A helical tryptophan, flanked by valines and a leucine, is the most distinctive residue of the binding site on the target, UPF0102 protein GA0111570_10888 from Raineyella. Acidic residues and glutamines lie along the same helical surface, while neighboring strands and a loop containing glycine and proline complete the site.

Target sequence: MDAQQEQERRVVAGWGEDLAAQTLEADGMVVVARNWRCRAGEVDIIALEDDPDDGTVLVVCEVKTRVGYDFGDPLEAITPQKMSRMRTVTTAYLAEGRVRAARVRFDAVGIVVSGDRPPVLTHVRGIA

Starting minibinder, 64 residues: MSERMKRLLAQLEEKERRVREGERELREAIRAGDERKTRLWRIALQLRIAFKAVVEGQIEKERQ

A model of the two together, with the target as the first chain:
């Protein structure tokens, strides 16, 4: 794989994250951080959602963008090690005290782009 | 007209501009025979259309 192909994949991944964030906001969430990083790692999107049963929920969302026509499962990219890292990063985020939330939920968004048809976005709520 | 509708209409205008830019960039890449740029702008254009569709959906919801 050459360096130009890898850079192109990173650019496309960034566009996918932008679409995911916009879609979550159109669904009523408030995005409060993107690509938030601490020593333990990085998460793609952090948002707040008001839930009638759970109150304000902190939603930590990972985004995976694929180029092609592959039937994609957003959960394929979420290993146990990835989940552990997401939980640790989320704890660090909350420790900063910028937001109050009654619960935490982890979501995944998969986006498949092909260039010759509309992108397909799949949002899985509550991945663990 | 509500402030939310004014904001959504302004967003739609911006997304429409981005789509037109993508269409121009794609035509230029094809004319130049630049296969990598053509591939990238085909993807970029579809994503710009998707961004526009999200705003269109919000406008439709606001009108109900």
């Amino acid at each position: 794989m050459d360096a130009q192909q890898e850079q192109e994949r990173r650019v496309v991944a960034g566009w996918g994250e932008d679409l995911a964030a916009q879609t979550l906001e159109a669904d009523g969430m408030v995005v409060v951080a993107r690509n938030w990083r601490c020593r333990a790692g990085e998460v793609d999107i952090i948002a707040l959602e008001d839930d009638p049963d759970d109150g304000t929920v902190l939603v930590v969302c990972e985004v995976k963008t694929r180029v092609g026509y592959d039937f994609g499962d957003p959960l394929e990219a979420i290993t146990p090690q990835k989940m552990s890292r997401m939980r640790t990063v989320t704890t660090a985020y909350l420790a900063e005290g910028r937001v109050r939330a009654a619960r935490v939920r982890f979501d995944a968004v998969g986006i498949v782009v092909s260039g010759d048809r509309p992108p397909v976005l799949t949002h899985v709520r509550g991945i663990a | 007209m509500s402030e939310r509708m004014k904001r959504l209409l302004a967003q739609l205008e911006e997304k429409e501009r981005r789509v037109r830019e993508g269409e121009r960039e794609l035509r230029e890449a094809i004319r130049a025979g630049d296969e990598r740029k053509t591939r990238l702008w085909r993807i970029a254009l579809q994503l710009r259309i998707a961004f526009k569709a999200v705003v269109e959906g919000q406008i439709e919801k606001e009108r109900q």

All structures and binding outcomes described here are computed predictions, unsupported by experimental measurement. The starting binder meets the target through its second helix, from Arg36 beside target Gln4 to Gln58 against target Ala26. Each mutant is made from, and compared with, the best design so far, called the incumbent.

The first mutant changes leucine 40 to valine, at a second-helix position that only grazes target Val12 and Trp15. The mutation is predicted to be unfavorable for binding and is not kept. Val40 rests against target Glu8 instead, which suggests that the shorter side chain cannot reach the hydrophobic patch.

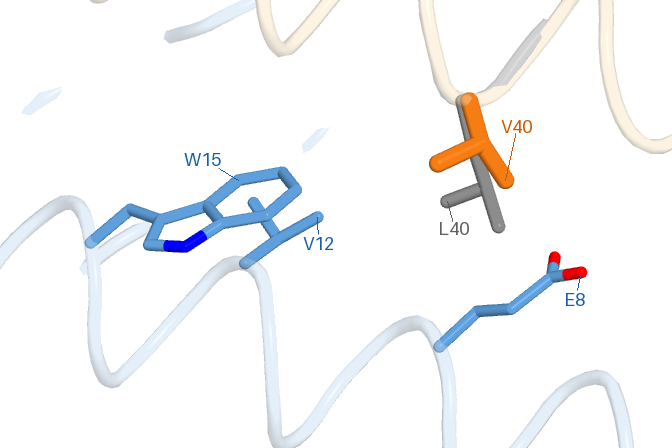
Leucine 40 to valine beside target Glu8, Val12 and Trp15, with the old side chain in gray, the new one in orange and target residues in blue. Throughout, dashed lines are the polar contacts of just the one model drawn; a bond that most other predictions lack is treated as absent in the text.

Phenylalanine 51 to leucine is paired with valine 54 to methionine. Phe51 lies against target Asp18, Leu19 and Gln22, with a backbone hydrogen bond to Gln22, which Val54 also touches. Predicted affinity is greatly diminished relative to the incumbent. Leu51 keeps the same neighbors without the hydrogen bond, Met54 extends to target Thr23, and binder Gln58 gains a hydrogen bond to target Gln22. Methionine may be too long here, but the two effects cannot be separated.

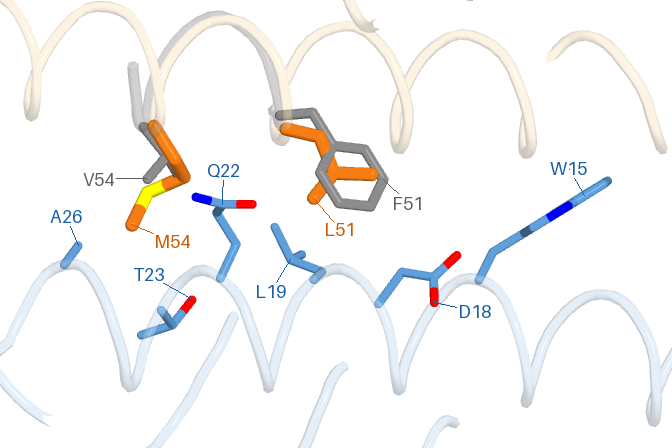
Phenylalanine 51 to leucine and valine 54 to methionine, with target Asp18, Leu19, Gln22 and Thr23.

Arginine 18 to histidine alters a first-helix residue that has no persistent contact with the target. There is reason to expect that binding becomes neither stronger nor weaker, and the incumbent stands. His18 also forms no lasting contact, which probably explains the tolerance.

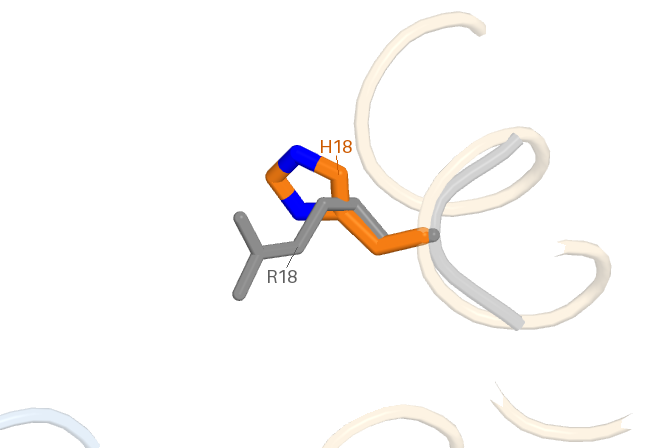
Arginine 18 to histidine, with no target residue near enough to be drawn.

Glutamine 58 to glutamate places a charge on the residue that rests on target Ala26. Carrying this mutation, the binder is predicted to bind far worse than the incumbent. Glu58 still touches Ala26 and has nearly the same shape, so the likely cost is its negative charge, perhaps because target Glu25 is nearby.

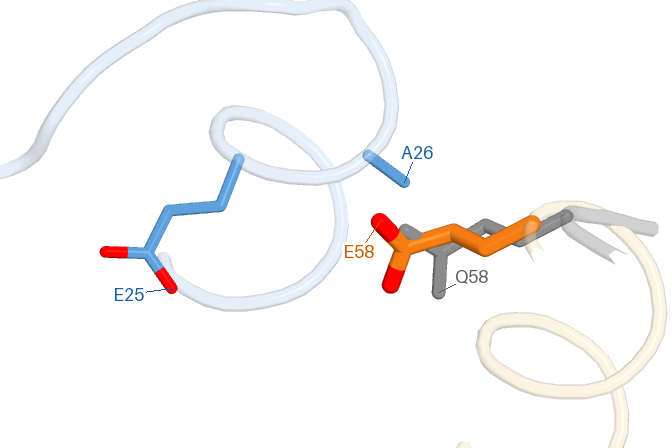
Glutamine 58 to glutamate, with target Glu25 and Ala26.

Valine 54 to glutamine puts a longer, polar side chain where valine contacts target Gln22. The computed binding call is a large loss. The mutant cannot be placed reliably on the target, so its contacts are unknown. A preference for a compact nonpolar residue would fit both this result and the mutant containing Met54.

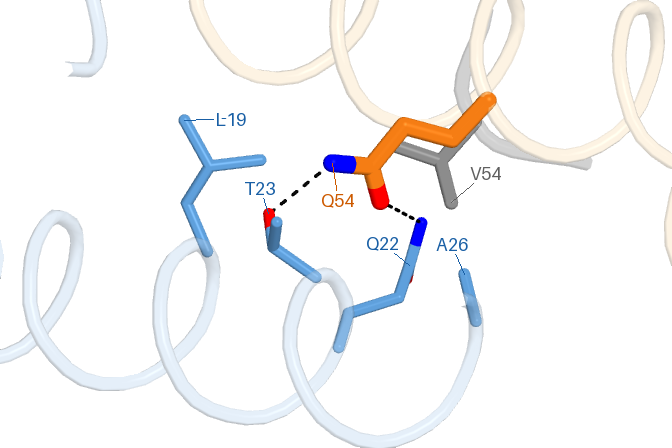
Valine 54 to glutamine, with target Leu19, Gln22, Thr23 and Ala26.

Arginine 42 to histidine is combined with alanine 44 to tyrosine. Arg42 touches Gly115 in the target loop, and Ala44 sits against target Trp15. The pair is predicted to be strongly unfavorable for binding. No dependable binding geometry emerges; tyrosine might crowd the tryptophan, although this mutant alone cannot assign the cause.

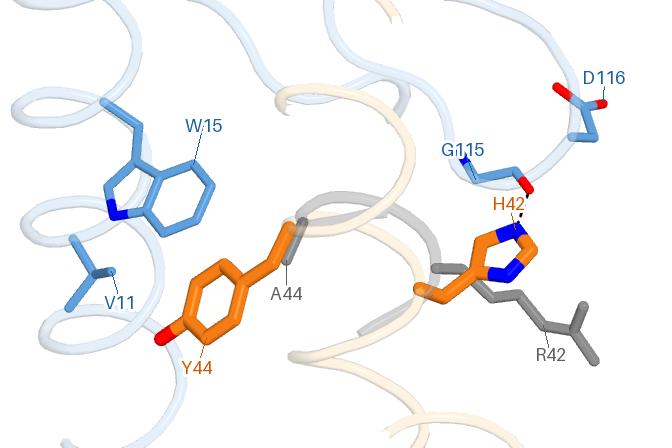
Arginine 42 to histidine and alanine 44 to tyrosine, with target Val11, Trp15, Gly115 and Asp116.

Alanine 44 to isoleucine and phenylalanine 51 to arginine together alter the contact with target Trp15 and the packing over target Asp18, Leu19 and Gln22. Modelled affinity falls far below that of the incumbent, and the arrangement of the complex is uncertain. A charge over Leu19 or a branched side chain pressed against Trp15 could each be responsible.

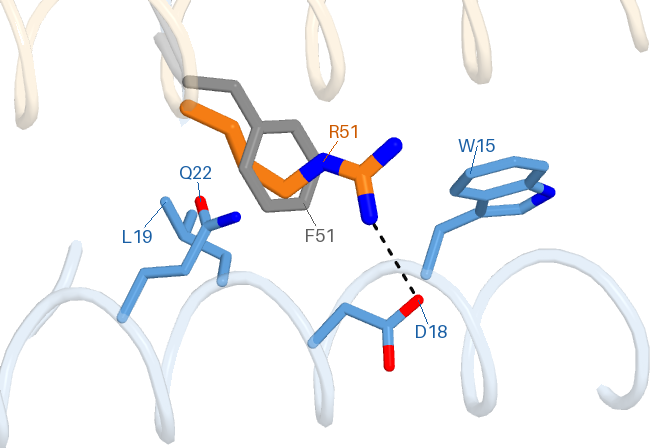
Phenylalanine 51 to arginine, with target Trp15, Asp18, Leu19 and Gln22.

Glutamine 46 to phenylalanine replaces a side chain that lies along target Gly115 and Arg117. The mutation is expected to make binding much weaker. The binder has no well-defined placement, possibly because a rigid ring cannot follow the loop as the flexible glutamine does.

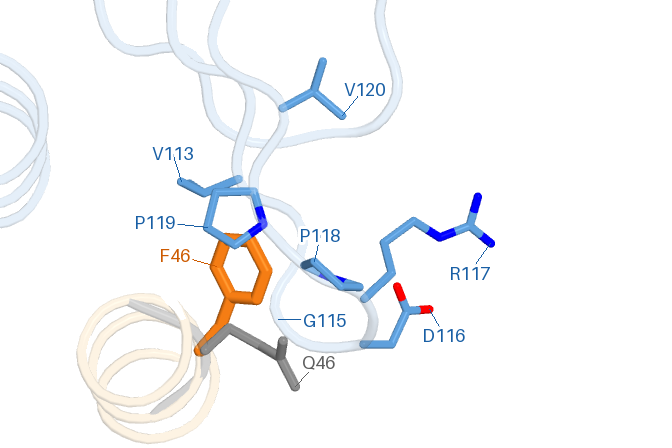
Glutamine 46 to phenylalanine, laid onto the incumbent's pose, with target Val113, Gly115, Arg117 and Pro119.

Leucine 40 to valine and glutamine 58 to glutamate are next made together, changing the light contact with target Val12 and Trp15 and the contact with target Ala26. With both, the binder is predicted to bind far worse than the incumbent. Its contacts cannot be assigned, but the result agrees with the effect of each mutation alone.

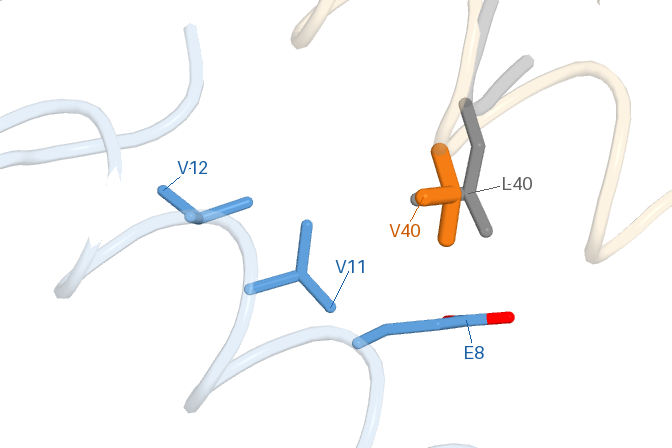
Leucine 40 to valine in the double mutant, with target Glu8, Val11 and Val12.

Alanine 50 to leucine enlarges a residue that sits against target Leu19 and Pro119. The prediction for binding is a large loss, with no reliable model of the complex. Alanine probably fills a narrow space between the target's helix and loop, where leucine would hold the two proteins apart.

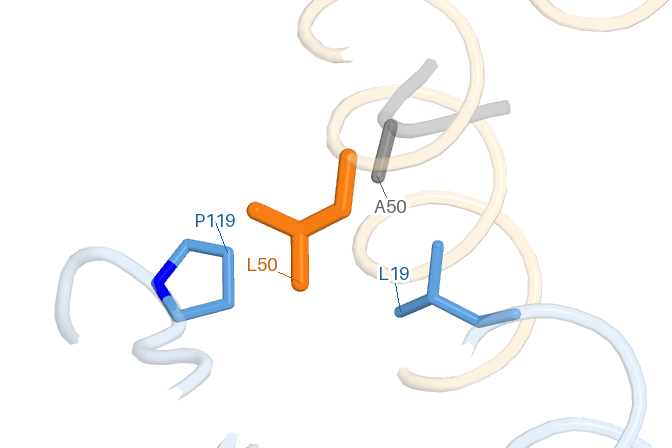
Alanine 50 to leucine, with target Leu19 and Pro119.

Leucine 40 to histidine brings a polar ring to the position that brushes target Val12 and Trp15. The mutation is computed to be highly unfavorable for binding. The placement of the binder is unresolved, but the histidine and valine results together suggest that leucine's nonpolar reach, or its support of the helix, matters more than its light contacts imply.

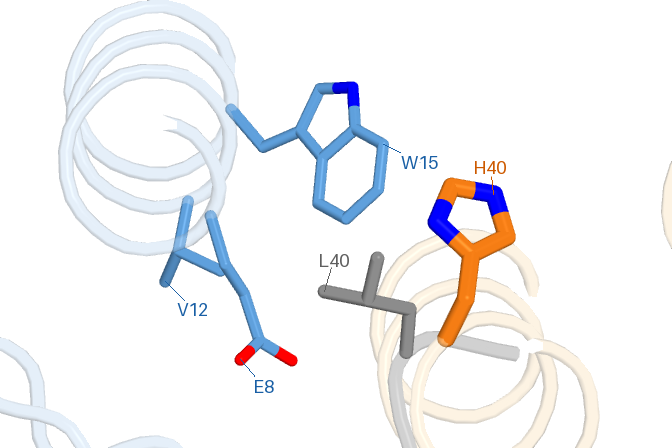
Leucine 40 to histidine, with target Glu8, Val12 and Trp15.

Valine 55 to threonine exchanges a methyl for a hydroxyl on a residue in marginal contact with target Gln22. Predicted affinity is about the same as the incumbent's, and the mutation is not adopted. Thr55 makes no consistent contact. Target Gln22 loses its backbone hydrogen bond with binder Phe51 and gains a hydrogen bond with binder Lys15, changes that may offset each other.

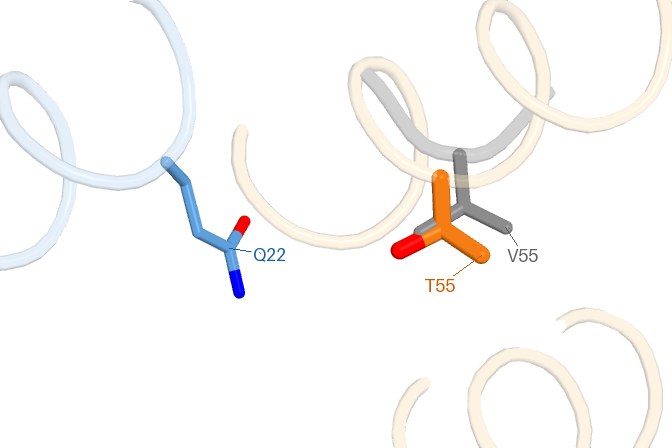
Valine 55 to threonine, with target Gln22.

Isoleucine 43 to threonine accompanies alanine 44 to tryptophan. Ile43 bridges target Val12 and Val113, next to the contact between Ala44 and target Trp15. There is reason to expect much weaker binding from this pair. No trustworthy pose is obtained, and either lost hydrophobic packing at position 43 or excess bulk at position 44 could account for it.

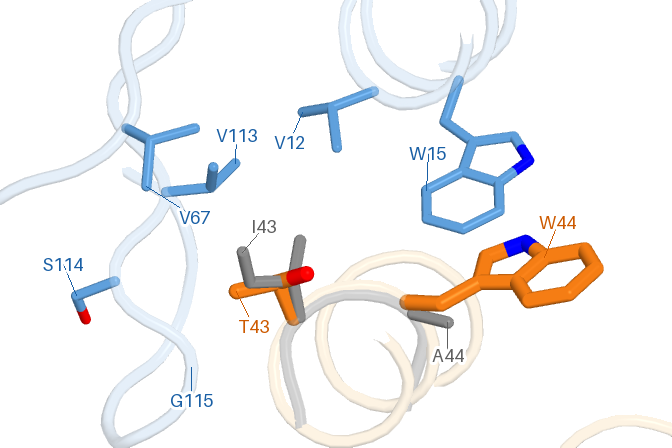
Isoleucine 43 to threonine and alanine 44 to tryptophan, laid onto the incumbent's pose, with target Val12, Trp15, Val67 and Val113.

Arginine 36 to glutamate reverses the charge of a residue that touches and hydrogen bonds to target Gln4. The resulting binder is modelled as binding far worse than the incumbent. Glu36 preserves both interactions but lies close to target Glu8, making repulsion between the carboxylates the likely cause.

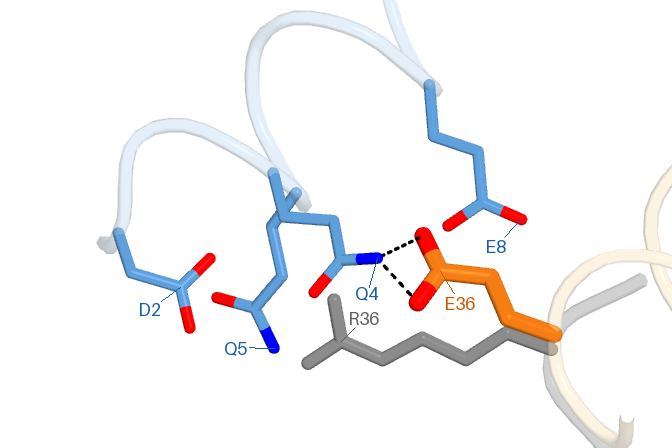
Arginine 36 to glutamate, with target Asp2, Gln4, Gln5 and Glu8.

Arginine 42 to lysine substitutes another basic residue at the contact with target Gly115. The computed call is essentially no change in binding, and arginine stays. Lys42 makes the same contact, so either long, positively charged side chain appears to serve.

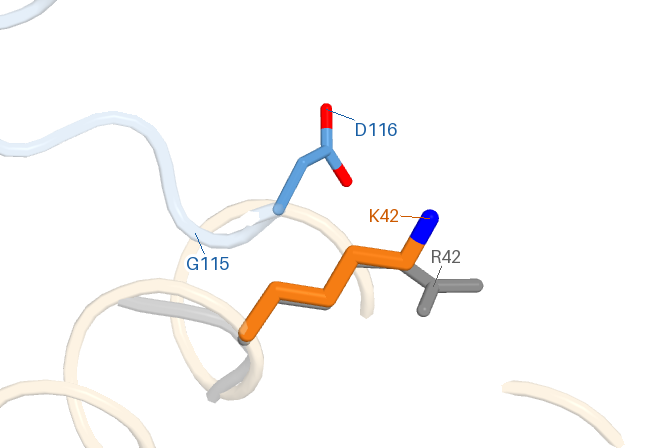
Arginine 42 to lysine, with target Gly115 and Asp116.

Arginine 42 to histidine is then made alone, again at the contact with target Gly115. It is predicted to be unfavorable for binding. His42 still touches the glycine, so the contacts do not explain the loss, though length or positive charge near target Asp116 may matter. The larger loss in the earlier double mutant suggests that binder Tyr44 adds a penalty there.

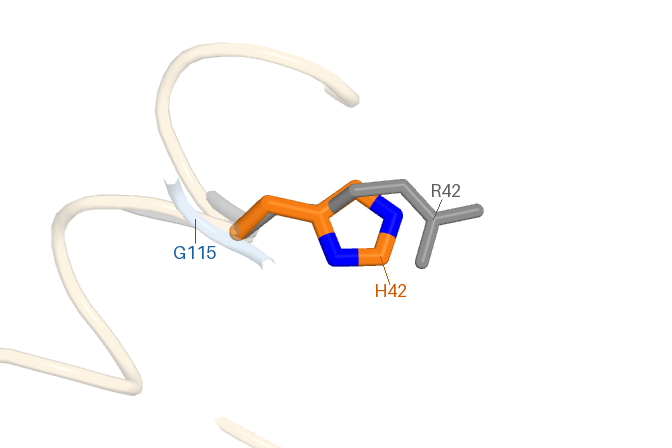
Arginine 42 to histidine, with target Gly115.

Leucine 40 to histidine is combined with leucine 47 to isoleucine. Leu40 skims target Val12 and Trp15, while Leu47 nestles among target Trp15, Val113 and Pro119. Computed affinity is sharply diminished versus the incumbent. His40 lies against Trp15 and Ile47 keeps leucine's partners, so the contacts offer no clear explanation. Since His40 alone gives a large loss, the effect of Ile47 remains unknown.

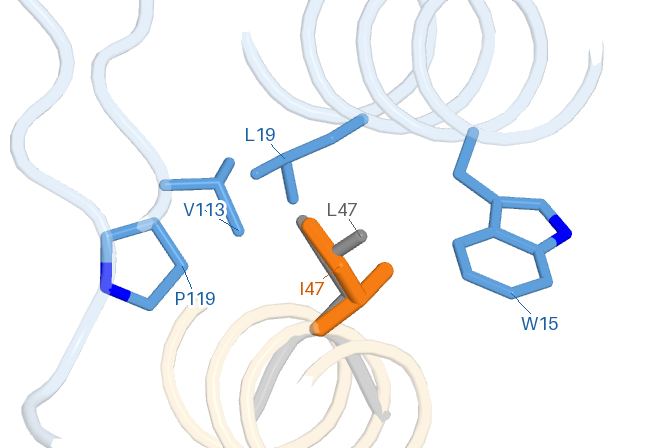
Leucine 47 to isoleucine, with target Trp15, Leu19, Val113 and Pro119.

Phenylalanine 51 to isoleucine replaces the aromatic residue that covers target Asp18, Leu19 and Gln22 and forms a backbone hydrogen bond with Gln22. Binding is expected to become much stronger, and this mutant becomes the incumbent. Ile51 keeps those neighbors without the hydrogen bond. Elsewhere, binder Gln11 hydrogen bonds to target Gln22, binder Val55 settles against that same residue, and binder Arg18 forms a salt bridge with target Asp18, while the bridge from binder Arg39 to target Glu8 is lost.

The smaller side chain may let both binder helices sit closer to the target. Leucine is also smaller, however, so its earlier result presumably reflects either its different branching or the accompanying Met54.

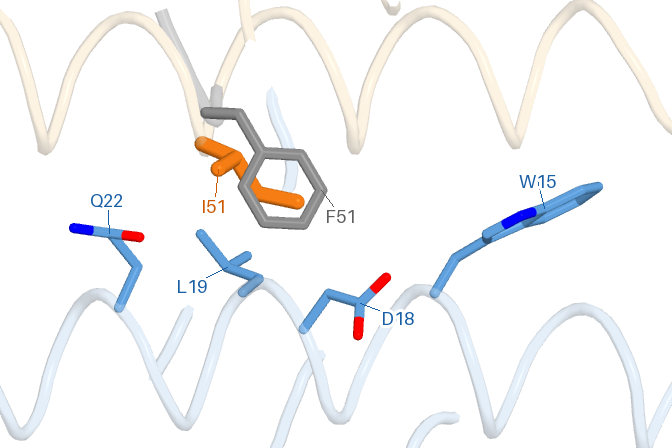
Phenylalanine 51 to isoleucine, with target Trp15, Asp18, Leu19 and Gln22.

Alanine 44 to methionine and glutamine 58 to isoleucine are added to the Ile51 incumbent, in which Ala44 touches target Trp15, and Gln58 touches target Ala26 and hydrogen bonds to target Gln22. Carrying both, the binder is predicted to bind better than the incumbent and replaces it. Met44 spreads across target Val11, Val12 and Trp15, and Ile58 rests on target Glu25 and Ala26. Binder Arg18 and Arg48 now lie against Trp15, and binder Gln46 reaches target Pro119.

In exchange, binder Arg18 loses its salt bridge, Leu40 its contact with target Trp15, and Ile51 its contact with target Gln22. Broader nonpolar packing plausibly outweighs these losses, and flexible methionine may fit where a ring or branched residue does not, but neither mutation can be credited alone.

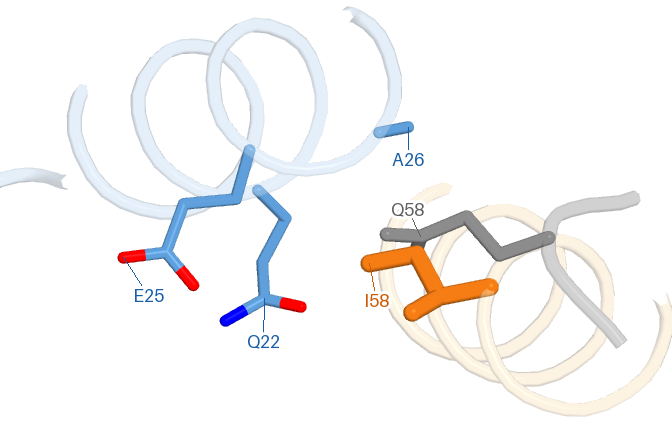
Glutamine 58 to isoleucine, with target Gln22, Glu25 and Ala26.

The best design of the series carries alanine 44 to methionine, phenylalanine 51 to isoleucine and glutamine 58 to isoleucine. It is predicted to bind far better than the starting binder, and its interface is modelled with confidence.

Final sequence: MSERMKRLLAQLEEKERRVREGERELREAIRAGDERKTRLWRIMLQLRIAIKAVVEGIIEKERQ

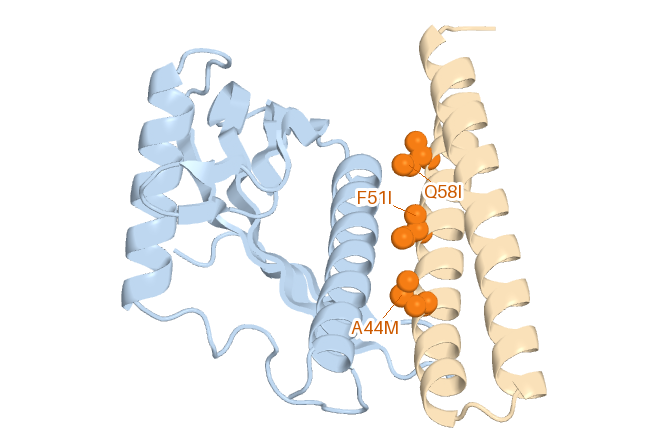
The whole final complex, with the target in pale blue, the binder in pale orange and the side chains that differ from the start as orange spheres.

Against this target, the predictions favor a helix that lays aliphatic side chains around target Trp15 and its hydrophobic neighbors. Binder Met44, Leu47 and Ile51 contact the tryptophan, joined by Arg18 and Arg48, while Ile43 covers target Val12, Val67 and Val113. Isoleucine at position 51 is the best-supported choice, whereas Met44 and Ile58 are supported only as a pair. Leucine is preferred at binder position 40, a small alanine at 50, a compact valine at 54 and a flexible glutamine at 46, along the target loop.

At the edges, the predictions favor basic residues: arginine at binder position 36, which in the final complex forms a salt bridge with target Glu8, and arginine or lysine at 42. Binder Gln11 and Lys61 add hydrogen bonds to target Gln22 and the backbone of target Ala26, respectively. The predictions disfavor glutamate at binder position 36 or 58, near the target's own acidic residues, as well as histidine at 40 or 42, phenylalanine at 46, leucine at 50 and glutamine at 54. Large aromatic residues at position 44 also appear unsuitable, although that evidence comes only from double mutants.